Target, a calcium-binding protein from Actinomycetes (possibly a single domain of it): MTSLSDAELDALVEQAIVDAYDEREQHAAFHALLEEHLIMPFQTSVLGVQVTVTKIDTSPGGEIVGICTRGKHRQAIGILSLPLPTPRPVGAEWIDAYRHWAC

Starting binder, a 120-residue nanobody: QVQLQESGGGLVQPGGSLRLSCAASGFDDDNNVMSWVRQAPGEGREWVSSILIVIGKVYYADSVKGRFTIARDNVKNTLYLLMDSLKSDDTAVYYCARLRRPGRVLRYSWGQGTQVTVSS

A model of the two together, with the target as the first chain:
């Protein structure tokens, strides 16, 4: 998927938050959309190390995170900080919309 | 502030057609997104369709693709929803909506809505 314009991202944000009234509900709506639409697992490289992103979760601070694994090692990385592979996983436009909403 | 007034709803048989209108006034529309949203009794709001005002790109919910058409008349500052092949599941109050993001605060503007009833 190619990069979306700000106006296109606004349209995705509207779709995500149409039934969410406050910031907490809106954040939860993005979490649900990412769980539903971001196709996992997918592989990516973090600081030169290949990891598998296996699921979406919420950090103790409320940030949406990807659960990354490599062998027996597991780490949560903020989904907005996670490098994405080429080609991007199906549903990655919802990460872009979440970033646009958050920023 | 944008003011939104919906019209064009009514009672129609399955398979019928309606054209909804939304008059927008009182604000600059540049680089804005306008949308149709519907709400059936006892349910949450459902996004139906959006149009990017400047470039005219349109988006539809899967439930209405191929049956509904969103359009805008820039001269009249009017948003339309052309609904064809109506089904009982389309029964709802339809709202014209505009979402803005001044800073991190979301401001949602919508009118009182127009009732669409598709009787079986």
């Amino acid at each position: 998927m190619t990069s979306l314009s700000d106006a296109e991202l606004d349209a995705l944000v509207e779709q995500a938050i149409v039934d969410a009234y406050d910031e907490r509900e809106q954040h939860a709506a993005f979490h649900a959309l990412l769980e539903e639409h971001l196709i996992m697992p997918f592989q990516t490289s973090v600081l030169g190390v290949q990891v598998t992103v296996t699921k979406i979760d919420t950090s103790p601070g409320g940030e949406i995170v990807g659960i990354c694994t490599r062998g027996k090692h597991r780490q949560a990385i903020g989904i907005l900080s996670l490098p994405l592979p080429t080609p991007r996983p199906v549903g990655a436009e919802w990460i872009d919309a979440y970033r646009h909403w958050a920023c | 502030q944008v003011q939104l007034q919906e019209s064009g709803g009514g009672l129609v048989q399955p398979g019928g057609s309606l054209r909804l209108s939304c008059a927008a006034s009182g604000f600059d529309d540049d680089n804005n997104v306008m949308s149709w949203v519907r709400q059936a009794p006892g349910e949450g709001r459902e996004w139906v369709s959006s149009i990017l005002i400047v470039i005219g790109k349109v988006y539809y919910a899967d439930s209405v693709k191929g049956r509904f058409t969103i359009a805008r008349d820039n001269v009249k500052n009017t948003l339309y929803l052309l609904m064809d092949s109506l089904k009982s599941d389309d029964t709802a109050v339809y709202y014209c909506a505009r979402l803005r993001r001044p800073g991190r605060v979301l401001r949602y503007s919508w009118g009182q809505g127009t009732q669409v009833t598709v009787s079986s």

The site comprises the target's helical residues A7, E8, D10, A11, V13, E14, Q15, I17, H100 and W101, plus loop residues V18, D19 and C103. Numbering is sequential along each chain, not by an antibody scheme. All structures and binding effects here are computed, not measured.

## Design 1

Q: Would the starting binder bind better or worse after V33F in CDR1?

A: Worse, by prediction. Neither version has a reliable modelled placement on the target, so contacts cannot explain why. The starting binder remains the parent sequence, the best so far, on which the next design is built.

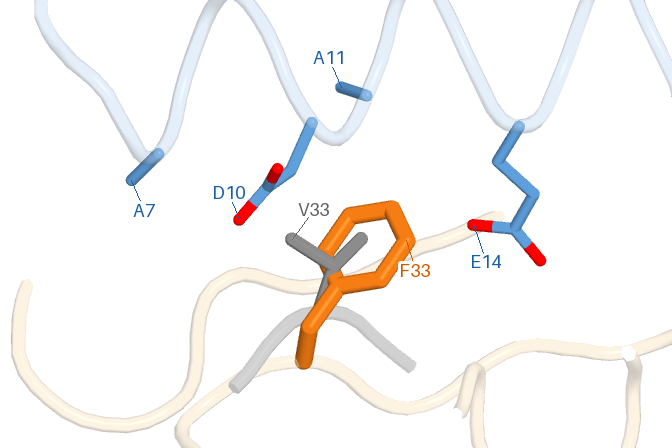
V33F near target A7, D10, A11 and E14, with the old side chain gray, the new one orange and target residues blue. Only one of the repeated predictions is pictured each time, with dashes for its possible hydrogen bonds; the discussion ignores those that don't recur across predictions.

## Design 2

Q: Would you expect L52W in CDR2 to help the binder engage the target?

A: No, it is predicted to hinder engagement and is dropped. Tryptophan adds bulk, but the binding geometry is uncertain before and after, leaving the cause open.

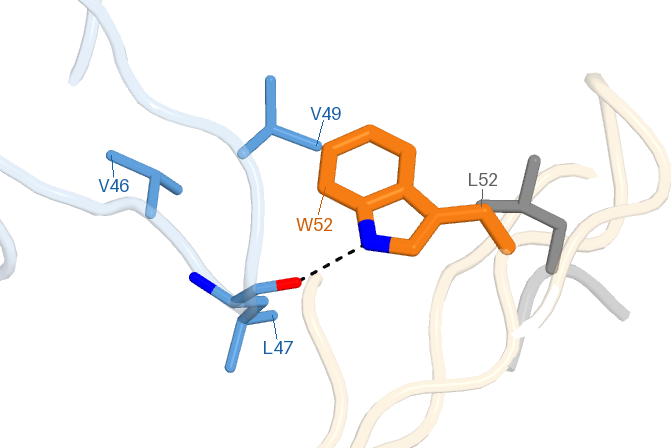
L52W near target V46, L47 and V49, with the old binder laid onto the new pose.

## Design 3

Q: Which direction does binding move with G103H in CDR3?

A: Nowhere; predicted binding stays about flat. There is still no dependable complex to interpret, and the parent sequence keeps glycine.

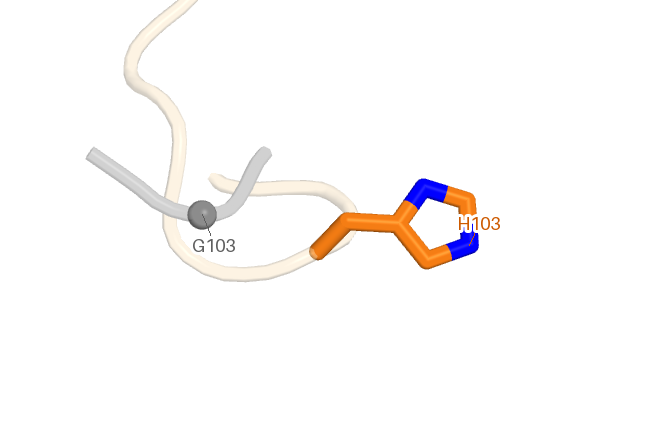
G103H, with the old binder laid onto the new pose and no target residue close enough to draw.

## Design 4

Q: Does N31T+V105R, in CDR1 and CDR3, strengthen the binder's hold?

A: Yes, it strengthens predicted binding, and this becomes the parent sequence. The binder now adopts a credible pose, yet neither T31 nor R105 touches the target consistently. An added positive charge may suit this acidic site, but neither mutation can be credited alone.

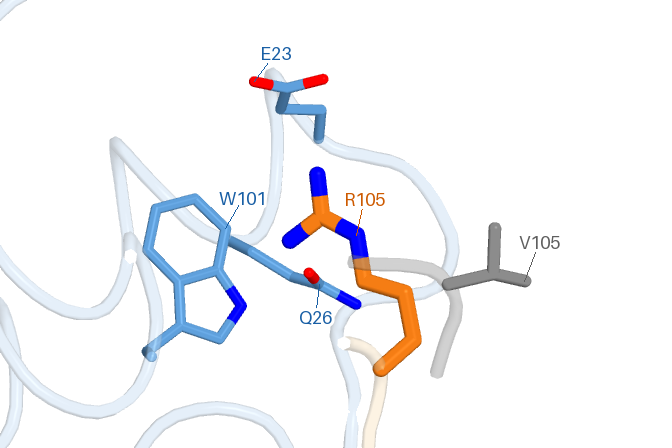
V105R near target E23, Q26 and W101.

## Design 5

Q: Relative to the parent sequence, is the CDR3 variant R104I+R105Y tighter or looser?

A: Looser, as modelled, so both arginines stay. In the parent sequence, R104 hydrogen-bonds to the backbone of target C103, while R105 has no lasting partner. The variant cannot be placed reliably, perhaps because it gives up that bond or two positive charges.

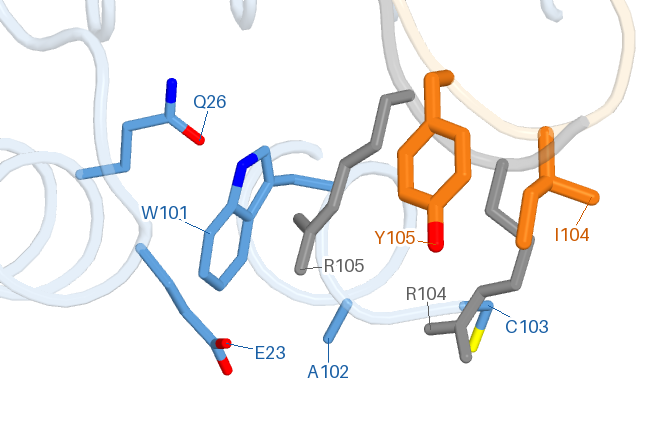
R104I+R105Y near target E23, Q26, W101, A102 and C103.

## Design 6

Q: Would binding be better or worse after L52K+Y108H, in CDR2 and CDR3?

A: Far worse, by prediction, and the pair is discarded. Binder L52 originally rests against target A7 and E8, and binder Y108 against target E14; afterward the pose is uncertain. More polar side chains may spoil that packing, though their effects cannot be separated.

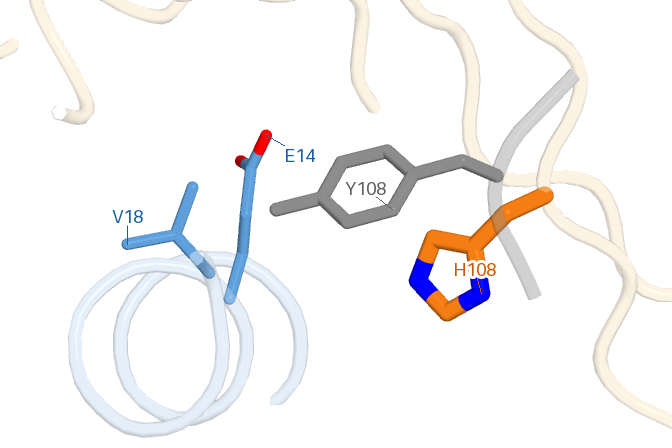
Y108H near target E14 and V18, with the variant laid onto the earlier design's pose.

## Design 7

Q: Would you expect L99F+Y108F in CDR3 to help engagement?

A: Yes, it is predicted to help, and both mutations are carried forward. Each old side chain packs only against target E14. Now F99 reaches target D10, V13, E14 and I17, while F108 meets E14 and I17. Together the rings seem to cover the helix's nonpolar patch more fully.

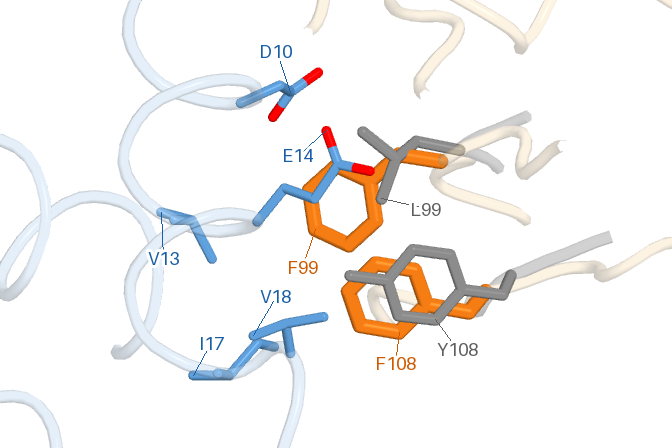
L99F+Y108F near target D10, V13, E14, I17 and V18.

## Design 8

Q: Which direction does binding move with L52Y in CDR2?

A: Sharply downward in the prediction, so leucine stays. Its packing against target A7 and E8 gives way to an unsettled pose, suggesting that a large, rigid ring fits poorly here.

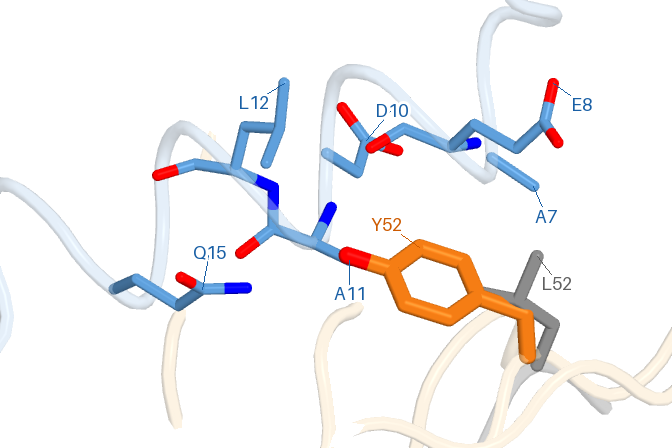
L52Y near target A7, E8, D10, A11, L12 and Q15, with the variant laid onto the earlier design's pose.

## Design 9

Q: Does L106Y in CDR3 strengthen the binder's hold?

A: Yes, predicted binding strengthens greatly, making this the parent sequence. Leucine touches only target V13. Tyrosine packs against target D10, V13 and W101 and hydrogen-bonds to D10 and H100, so a ring tipped with a hydroxyl appears to suit this mixed surface. That seemingly outweighs the packing lost between binder N32, V33 and F99 and target A7, A11 and D10, respectively.

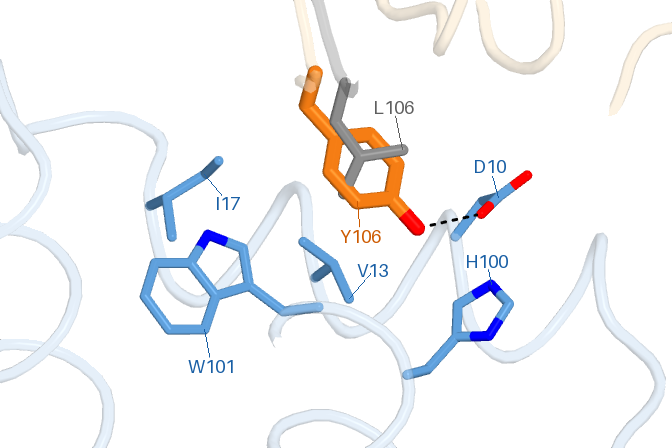
L106Y near target D10, V13, I17, H100 and W101.

## Design 10

Q: Relative to the parent sequence, is the CDR2 variant L52Q+K57S tighter or looser?

A: Much looser, as computed, and it is dropped. Q52 keeps leucine's contact with target A7 but not E8, and S57 forfeits lysine's salt bridge to E8. Binder N32 and V33 also let go of target D10. New contacts from binder W47 to target E14 and binder R104 to target C103 apparently fail to compensate.

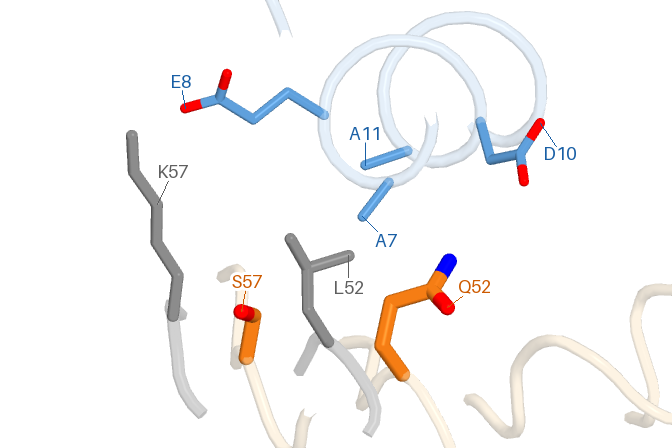
L52Q+K57S near target A7, E8, D10 and A11.

## Design 11

Q: Would the binder bind better or worse after L52Q alone?

A: Far worse, by prediction, even with K57 intact, so it is not kept. Glutamine again touches target A7 without E8, and binder R101 loses its hydrogen bond to the backbone of target C103. A polar amide seems a poor substitute for leucine's branched hydrocarbon.

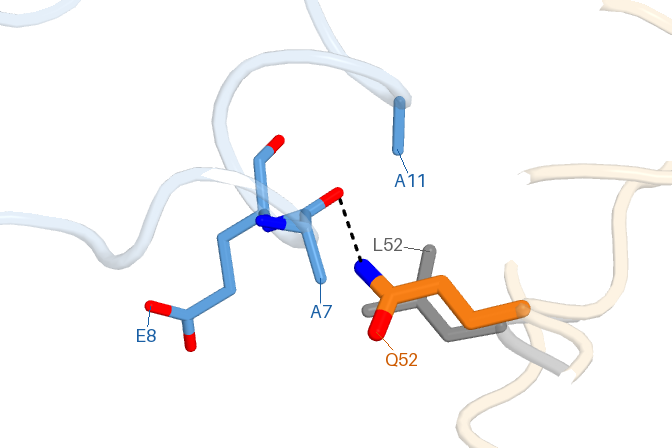
L52Q near target A7, E8 and A11.

## Design 12

Q: Would you expect L52Q+R100Y, in CDR2 and CDR3, to help engagement?

A: No, it is predicted to hinder engagement, and the parent sequence stands. Q52 touches target A7 and hydrogen-bonds to its backbone but loses E8, while binder W47 leaves target V18. Binder position 100 has no stable contact either way. The loss is milder than with L52Q alone, possibly through the new bond or an indirect effect of Y100.

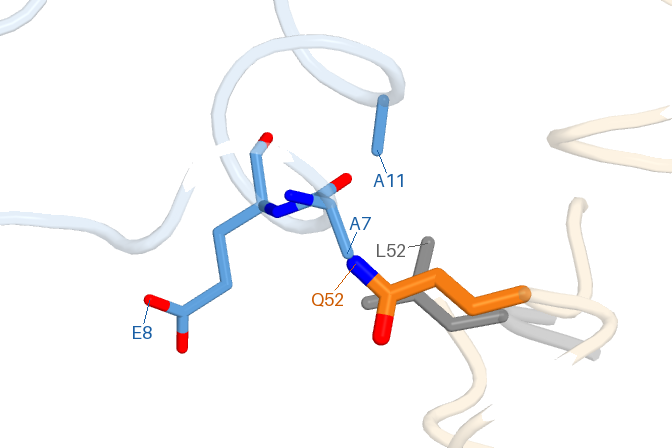
L52Q in this design, near target A7, E8 and A11.

## Design 13

Q: Which direction does binding move with V33A+I53A, in CDR1 and CDR2?

A: Downward, as modelled, so neither is kept. Binder V33 packs against target D10, whereas alanine only grazes target E14. Binder position 53 makes no lasting contact before or after. Lost packing at 33 is a plausible cause, but I53A could also alter its loop.

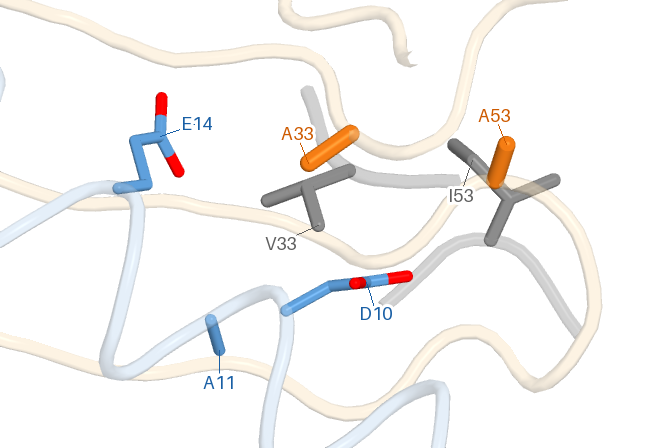
V33A+I53A near target D10, A11 and E14.

## Design 14

Q: Does D28T+G103S, in CDR1 and CDR3, strengthen the binder's hold?

A: No, predicted binding stays roughly where it is, and the parent sequence is unchanged. This fits two positions that engage no target residue consistently in either version.

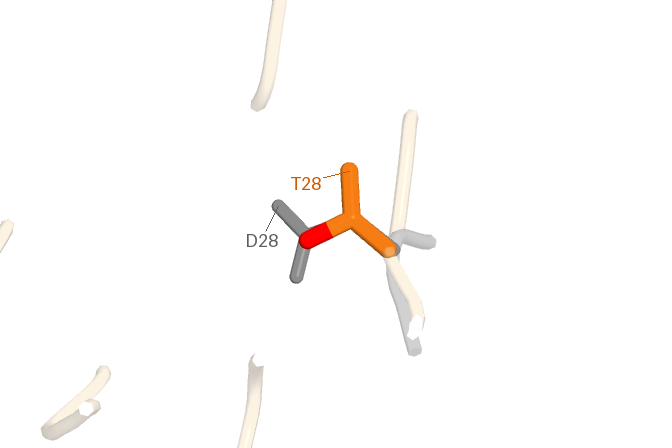
D28T, with no target residue close enough to draw.

## Design 15

Q: Is D29S+L52Q, in CDR1 and CDR2, tighter or looser than the parent sequence?

A: Much looser, by prediction, and it is discarded. Binder position 29 has no regular partner before or after, while Q52 again retains target A7 and loses E8. Given design 11, L52Q is probably enough to explain the drop.

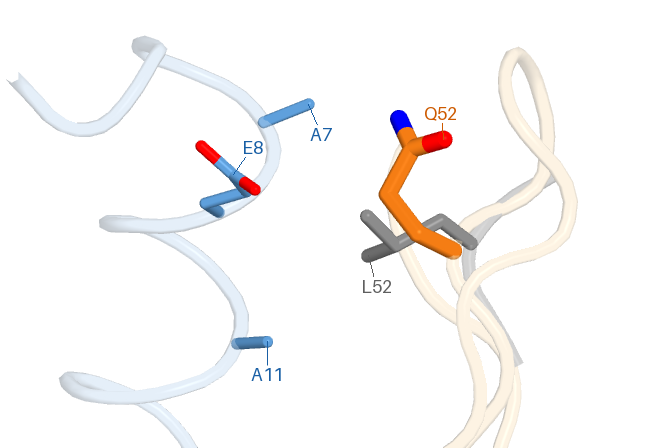
L52Q beside target A7, E8 and A11.

## Design 16

Q: Would binding be better or worse after S35K in CDR1?

A: Far worse, as computed, so serine stays. S35 hydrogen-bonds to target E14, whereas the lysine variant has no trustworthy pose. Although lysine's charge complements glutamate, its long side chain probably lacks room here.

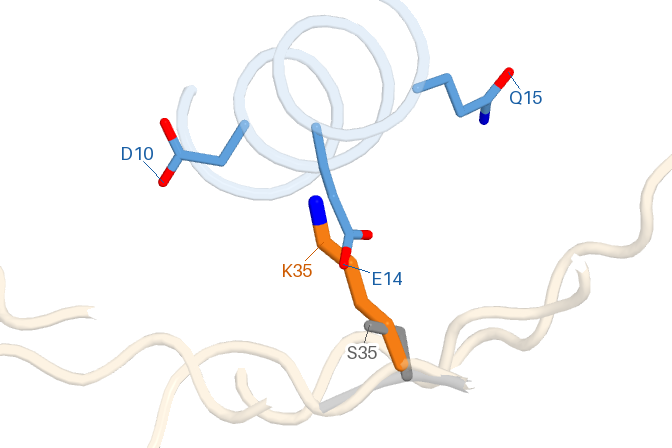
S35K near target D10, E14 and Q15, with the variant laid onto the earlier design's pose.

## Design 17

Q: Would you expect V54R in CDR2 to help engagement?

A: No, predicted engagement seems unaffected, and valine stays. Neither side chain keeps contact with the target, suggesting that positive charge here offers little without a partner.

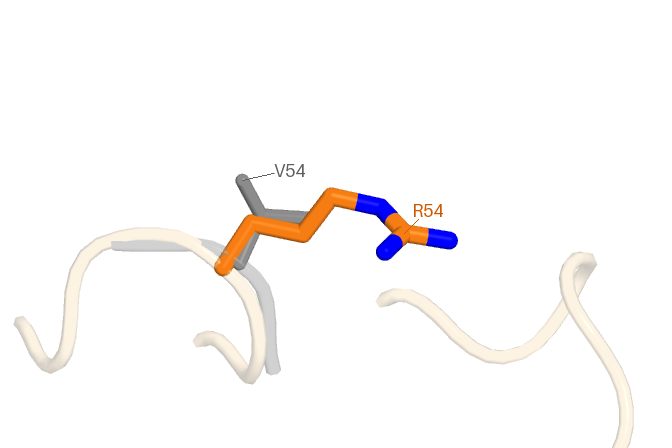
V54R, with no target residue close enough to draw.

## What this target wants

Design 9 is the best overall, carrying N31T+L99F+V105R+L106Y+Y108F. It has a confidently modelled interface and is predicted to bind far better than the starting binder.

Final sequence: QVQLQESGGGLVQPGGSLRLSCAASGFDDDTNVMSWVRQAPGEGREWVSSILIVIGKVYYADSVKGRFTIARDNVKNTLYLLMDSLKSDDTAVYYCARFRRPGRRYRFSWGQGTQVTVSS

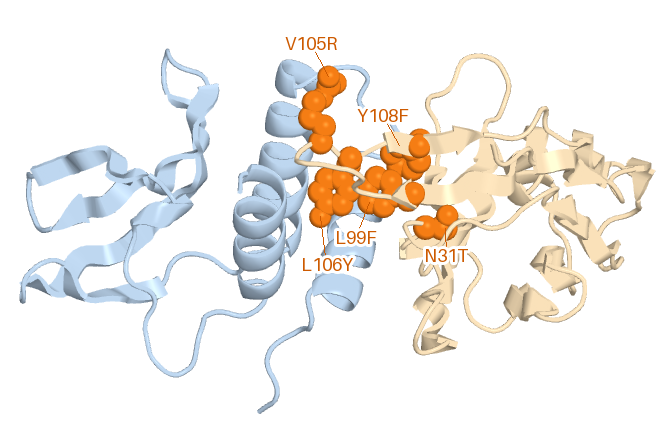
The whole final complex, with the target pale blue, the binder pale orange and side chains that differ from the start as orange spheres.

The predictions favor an aromatic CDR3. Binder F99 and F108, tested together, cover target V13, E14, I17 and V18 between them. Binder Y106, the clearest single gain, combines packing with hydrogen bonds to target D10 and H100. Binder R101 adds bonds to the backbone of target H100, W101 and C103.

Along the helix, the target's acids have specific partners: D10 meets binder N32 and V33, E14 accepts hydrogen bonds from binder S35 and S50, and E8 pairs with binder K57. Binder L52 packs against target A7 and E8, and binder Y59 against target A11. The binder's framework residues V37, R45 and W47, never varied here, gather around target Q15, V18 and D19.

In the binder, the predictions favor keeping leucine at 52, a small hydrogen-bond donor at 35 and, less certainly, valine at 33 and lysine at 57. They argue against aromatic or polar replacements at 52, lysine at 35, and removing the arginines at 104 and 105 together.